The target is a DUF1659 domain-containing protein from Lactobacillus: MNFTLADQSIQYTFKAEKYDKGQMQRSLQNVKLDASPESLVKVGQAISKLQGDELAALTLVQKHNLTLA

The starting nanobody, numbered sequentially along its chain, is: QVQLQESGGGLVQPGGSLRLSCAASGFTFSDYDMSWVRQAPGEGREWVSDIFSDDGATFYADSVKGRFTIARDNVKNTLYLLMDSLKSDDTAVYYCARLGDPDDYNSPGDVHWGQGTQVTVSS

All structures and changes in binding described here are computed predictions, not measurements.

The first variant changes the binder's D to W at position 33 in CDR1 and D to H at position 54 in CDR2, which is predicted to disfavor binding strongly. In the starting design, both aspartates form salt bridges with target K42. Their replacements are bulkier and lack the negative charge, which probably explains why the variant cannot be placed reliably on the target.

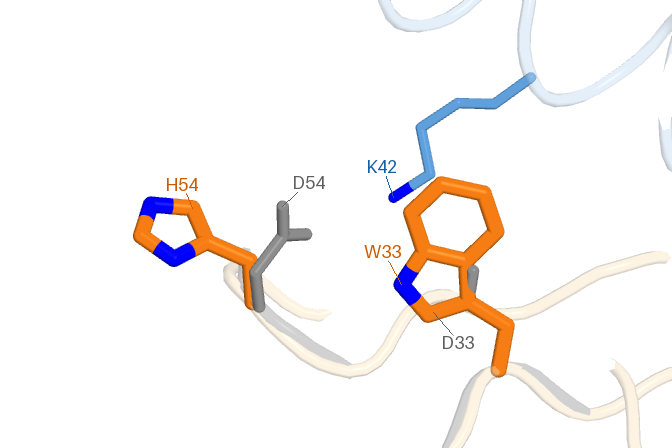
D to W at position 33 and D to H at position 54, overlaid on the earlier pose beside target K42, with old side chains gray, new ones orange and target residues blue. Here and below, any dashes link polar atoms that lie close in one sampled model; the text follows the consensus of the predictions, so the two can differ.

Changing A to D at position 57 and G to D at position 109 helps predicted binding. In CDR2, D57 forms a salt bridge with target K32 where alanine had no stable contact, and neighboring T58 gains a backbone hydrogen bond to the same lysine. Position 109 in CDR3 has no lasting contact before or after, so D57 is the likelier contributor, though it is not tested alone. This variant becomes the working design.

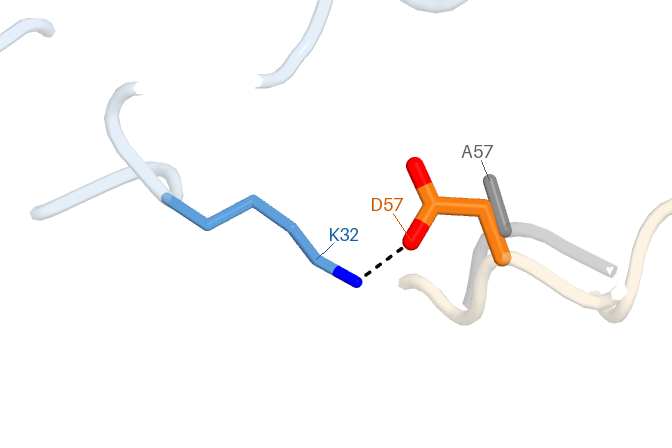
A to D at position 57, with target K32.

Together, F to N at position 52, D to Q at position 54 and S to Y at position 107 seem to hurt modelled binding badly. No dependable pose results. In the working design, F52 rests against target S39, K42 and V43, while D54 only grazes K42 and S107 has no stable partner. Losing the aromatic ring from the target helix is one plausible cause.

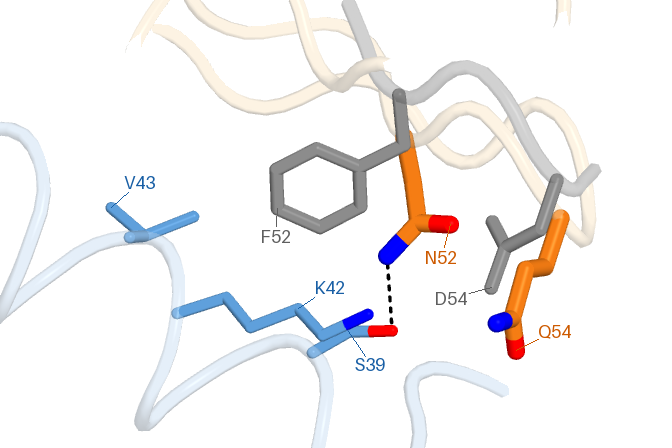
F to N at position 52 and D to Q at position 54, with target S39, K42 and V43.

Applied to the working design, N to G at position 106 is predicted to favor binding. Both residues only brush target K49, so the contacts do not explain the gain. Glycine may let CDR3 adopt a backbone shape that is less accessible to asparagine. The edit is carried forward.

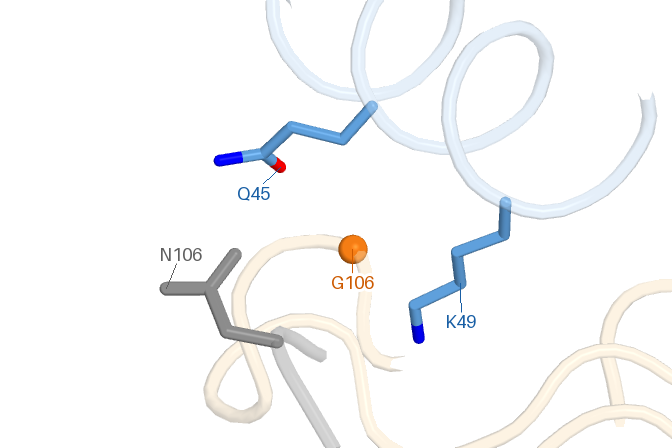
N to G at position 106, with target Q45 and K49.

The change of S to K at position 30 and S to W at position 107 greatly hurts predicted binding. Position 30 in CDR1 remains without a partner. W107 replaces a marginal contact with target K49 by packing against Q45, S48 and L55, and binder P108 settles against K49. These added contacts leave the loss unexplained, and show that a larger interface need not be a better one.

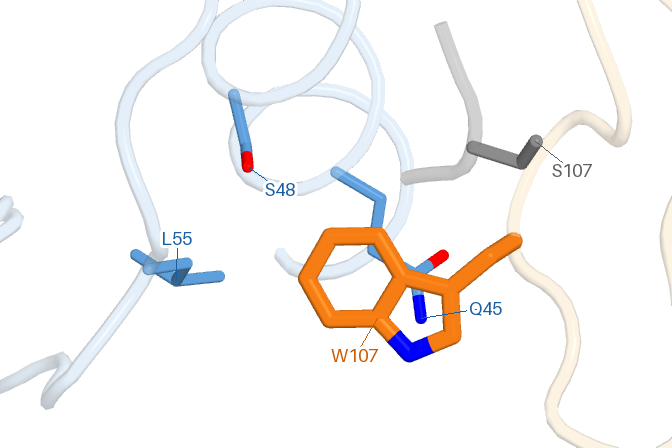
S to W at position 107, with target Q45, S48 and L55 and the old binder overlaid on the new pose.

On its own, S to W at position 107 seems to hurt computed binding. Here the tryptophan finds no lasting contact, and binder D110 loses its salt bridge with target K49. The large ring may unsettle the loop without offering any packing in return.

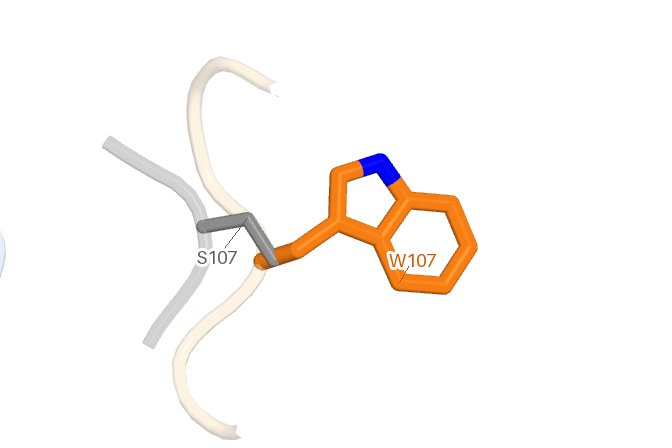
S to W at position 107, with no target residue near enough to draw.

Applied to the working design, F to E at position 59, D to R at position 104 and G to V at position 106 strongly disfavor predicted binding. The variant has no reliable placement. Binder F59 normally lies against target K32, A35, S39, L40 and V43, a largely nonpolar patch likely to suit a carboxylate poorly. D104 and G106 only skim target K49, but reversing a charge and restricting the CDR3 backbone could also contribute.

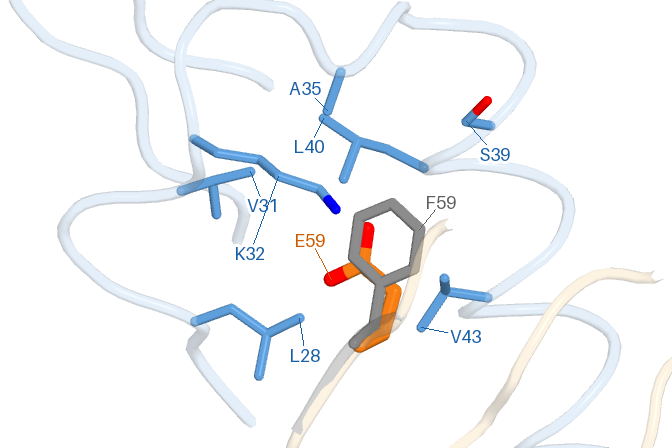
F to E at position 59, overlaid on the earlier pose among target residues including K32, A35, L40 and V43.

Changing S to F at position 35, F to L at position 52 and S to T at position 107 hurts modelled binding. F35 gains packing against target A46 and L50, but L52 keeps only a trace of contact with S39, and T107 just brushes K49, as serine did. Elsewhere, binder W47 trades target V43 for R26, L99 gains target K49 and F59 loses target K32. The new packing apparently fails to offset these losses.

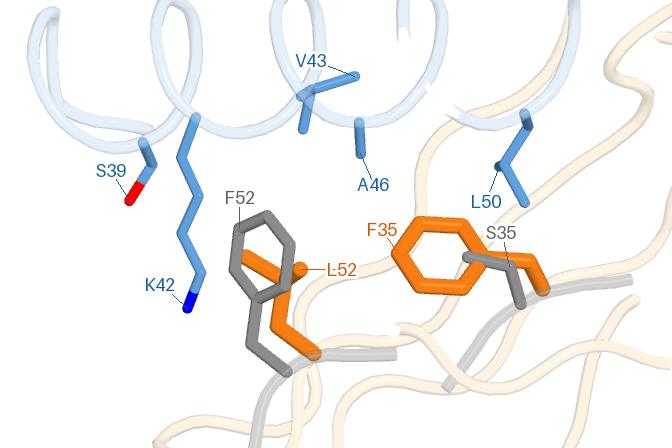
F to L at position 52 and S to F at position 35, with target S39, K42, V43, A46 and L50.

The pairing of S to K at position 30 with D to G at position 109 seems to hurt predicted binding. Neither position holds a steady contact with the target before or after, so the cause is unclear. An indirect effect on loop shape or overall charge is possible.

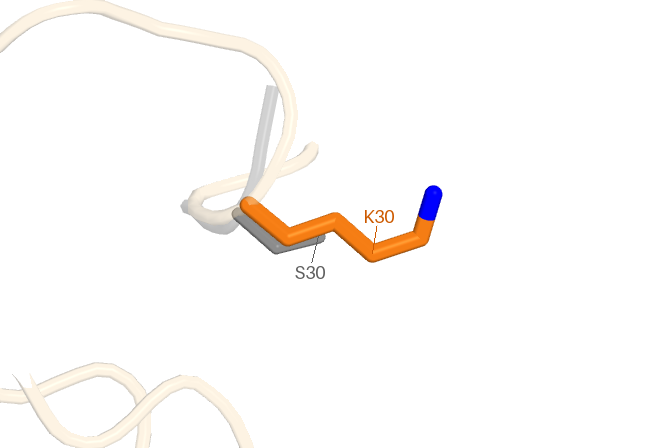
S to K at position 30 in the paired variant, with no target residue close enough to show.

Applied alone to the working design, S to K at position 30 is predicted to be binding-neutral. Neither serine nor lysine engages the target, and the edit is not adopted here. The result points to G109, alone or together with K30, as the source of the preceding loss.

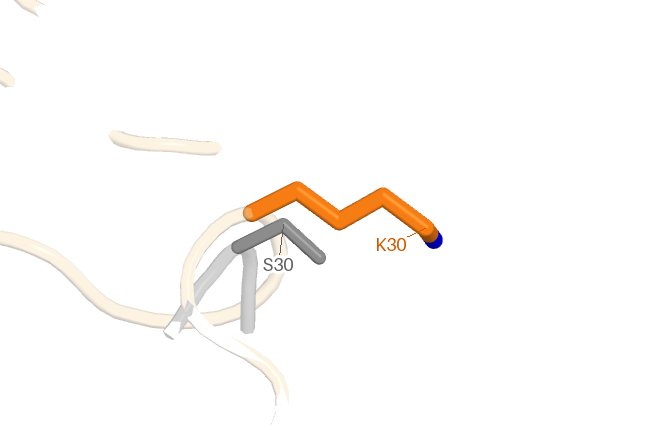
S to K at position 30 alone, with no target residue within drawing range.

The Y to V change at position 105 hurts computed binding. The tyrosine in CDR3 packs against target Q45, whereas valine makes no stable contact. Its short, branched side chain probably cannot reach the helix surface that the ring covers.

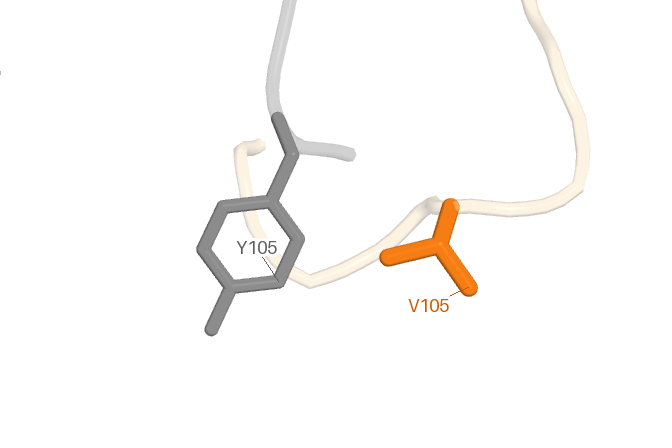
Y to V at position 105, with the old binder overlaid on the new pose and no target residue near enough to draw.

The F to L change at position 59 seems to hurt predicted binding severely. This single edit removes the ring lying against target K32, A35, S39, L40 and V43, and leaves no trustworthy pose. Since leucine is also nonpolar, the patch appears to need the size and flat shape of phenylalanine as well as its hydrophobicity.

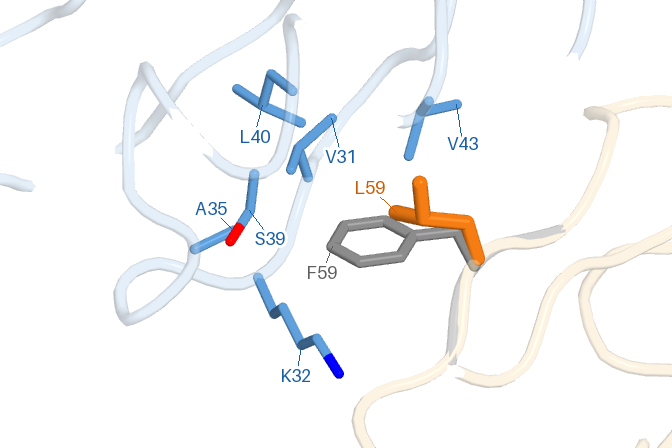
F to L at position 59, overlaid on the earlier pose with target V31, K32, A35, S39, L40 and V43.

Applied to the working design, F to L at position 52 and G to P at position 106 strongly disfavor modelled binding. L52 retains target S39 but loses K42 and V43, and binder F59 again loses target K32. P106 gives up a faint contact with target K49 and may stiffen CDR3 unfavorably. The share of each edit is unresolved.

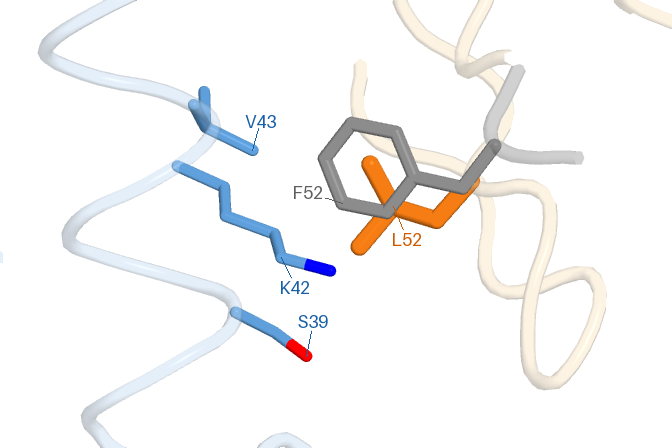
F to L at position 52, with target S39, K42 and V43.

The D to S change at position 54 hurts predicted binding sharply. In the current working design, D54 forms a salt bridge with target K42, while the shorter, uncharged serine has no steady contact. This isolated edit suggests that a negative charge matters here and that polarity alone cannot replace it.

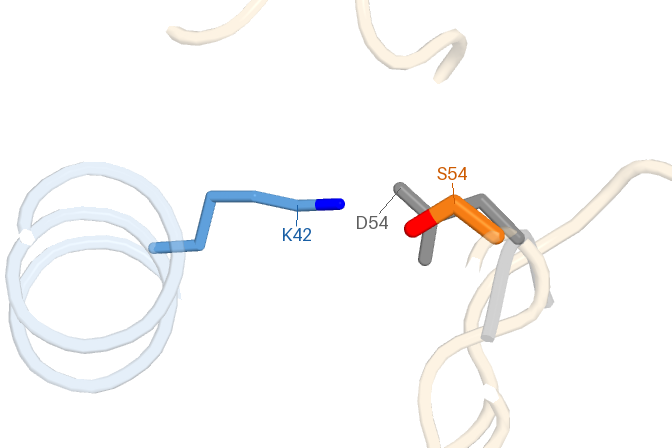
D to S at position 54, with target K42.

Combining S to K at position 30, S to W at position 107 and D to G at position 109 seems to help predicted binding. W107 packs against target Q45 and L55, G109 lightly touches K49, and K30 still has no partner. Binder Y105 gains a backbone hydrogen bond to target Q45, and P108 packs against Q45 and K49. In exchange, binder F52 loses target S39 and D110 loses its salt bridge with K49.

Every tested subset of these edits is neutral or harmful in the predictions, so the gain appears to depend on their combination. One reading is that glycine frees CDR3 to seat the tryptophan without strain. All three edits enter the working design.

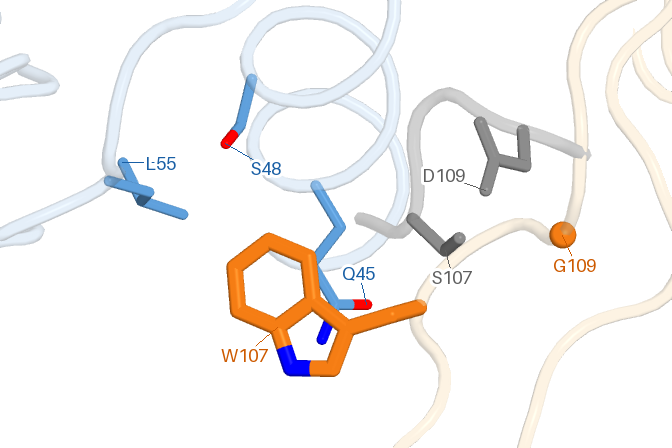
S to W at position 107 and D to G at position 109, with target Q45, S48 and L55 and the old binder overlaid on the new pose.

Applied to this working design, F to G at position 52, T to K at position 58 and W to D at position 107 strongly disfavor computed binding. No credible pose emerges. The edits remove one ring from target K42 and V43 and another from Q45 and L55, and put a positive charge where T58 bonds to target K32. Any of these could contribute.

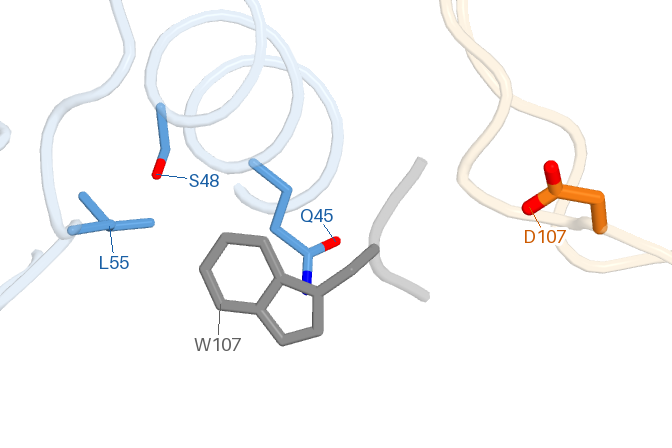
W to D at position 107, overlaid on the earlier pose with target Q45, S48 and L55.

Changing F to M at position 59 and D to W at position 110 greatly hurts predicted binding. The binder's placement becomes uncertain. Flexible methionine may be a poor substitute for the ring against target K32, A35, L40 and V43, consistent with the leucine result. D110 now only grazes target K49, but a bulky tryptophan there could also disturb CDR3.

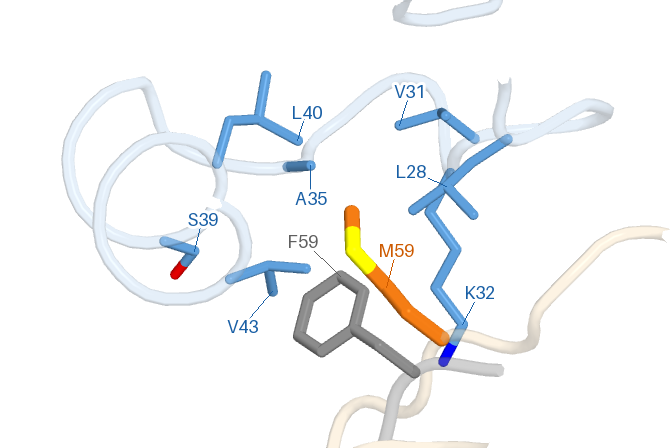
F to M at position 59, with target residues including K32, A35, L40 and V43.

Together, T to S at position 58, G to N at position 106 and V to Y at position 111 seem to hurt modelled binding badly. S58 loses the backbone hydrogen bond to target K32, and N106 undoes the earlier favorable glycine edit, losing a slight contact with target Q45. Y111 packs against target K49 and L50 as valine did, but may crowd its neighbors, since binder S35 and V37 both lose L50. Binder F52 regains target S39, while F59 loses K32.

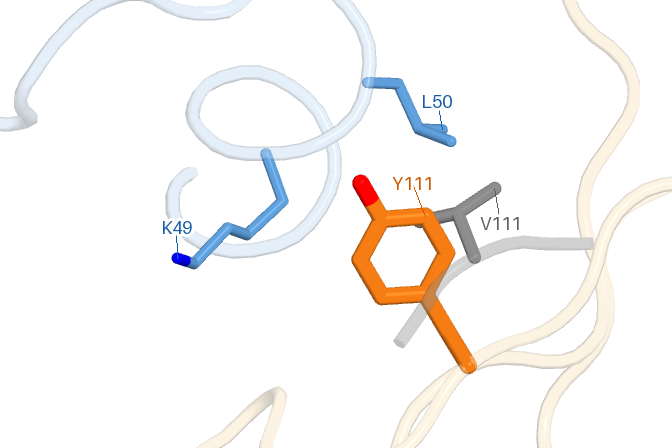
V to Y at position 111, with target K49 and L50.

The best design overall carries S to K at position 30, A to D at position 57, N to G at position 106 and S to W at position 107, with position 109 back at its original glycine. Its interface is modelled with confidence, and it is predicted to bind far better than the starting nanobody.

Its sequence is: QVQLQESGGGLVQPGGSLRLSCAASGFTFKDYDMSWVRQAPGEGREWVSDIFSDDGDTFYADSVKGRFTIARDNVKNTLYLLMDSLKSDDTAVYYCARLGDPDDYGWPGDVHWGQGTQVTVSS

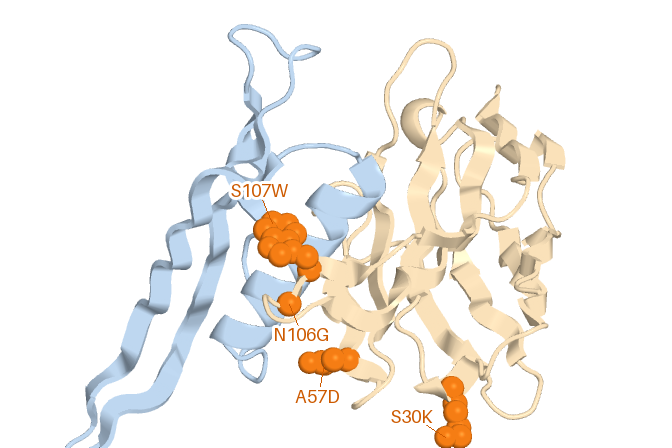
The final complex, with the target pale blue, the binder pale orange and side chains that differ from the start as orange spheres.

The predictions favor a binder that covers the target's helical face with aromatic and nonpolar side chains and meets nearby lysines with acids. In CDR2, phenylalanine is preferred at position 59, against target A35, L40 and V43, and probably at position 52, against K42 and V43, although F52 is only replaced alongside other edits. Aspartates at positions 33 and 54 suit target K42, even though the D54 salt bridge is not present in every model, including the final one. D57 and T58 engage target K32.

Several unedited binder residues also carry the interface. W47 packs against target L28, V43, I47 and Q51, while V37, L99 and W113 gather around target L50. R45, D62 and K65 supply hydrogen bonds to the target backbone.

In CDR3, the predictions favor tyrosine at position 105, glycine at 106, and tryptophan at 107 against target Q45 and L55, the last only when accompanied by both G109 and K30. They weigh against replacing the CDR2 rings with smaller or aliphatic side chains, removing negative charge near target K42, and adding bulk to CDR3 without regard to the rest of the loop.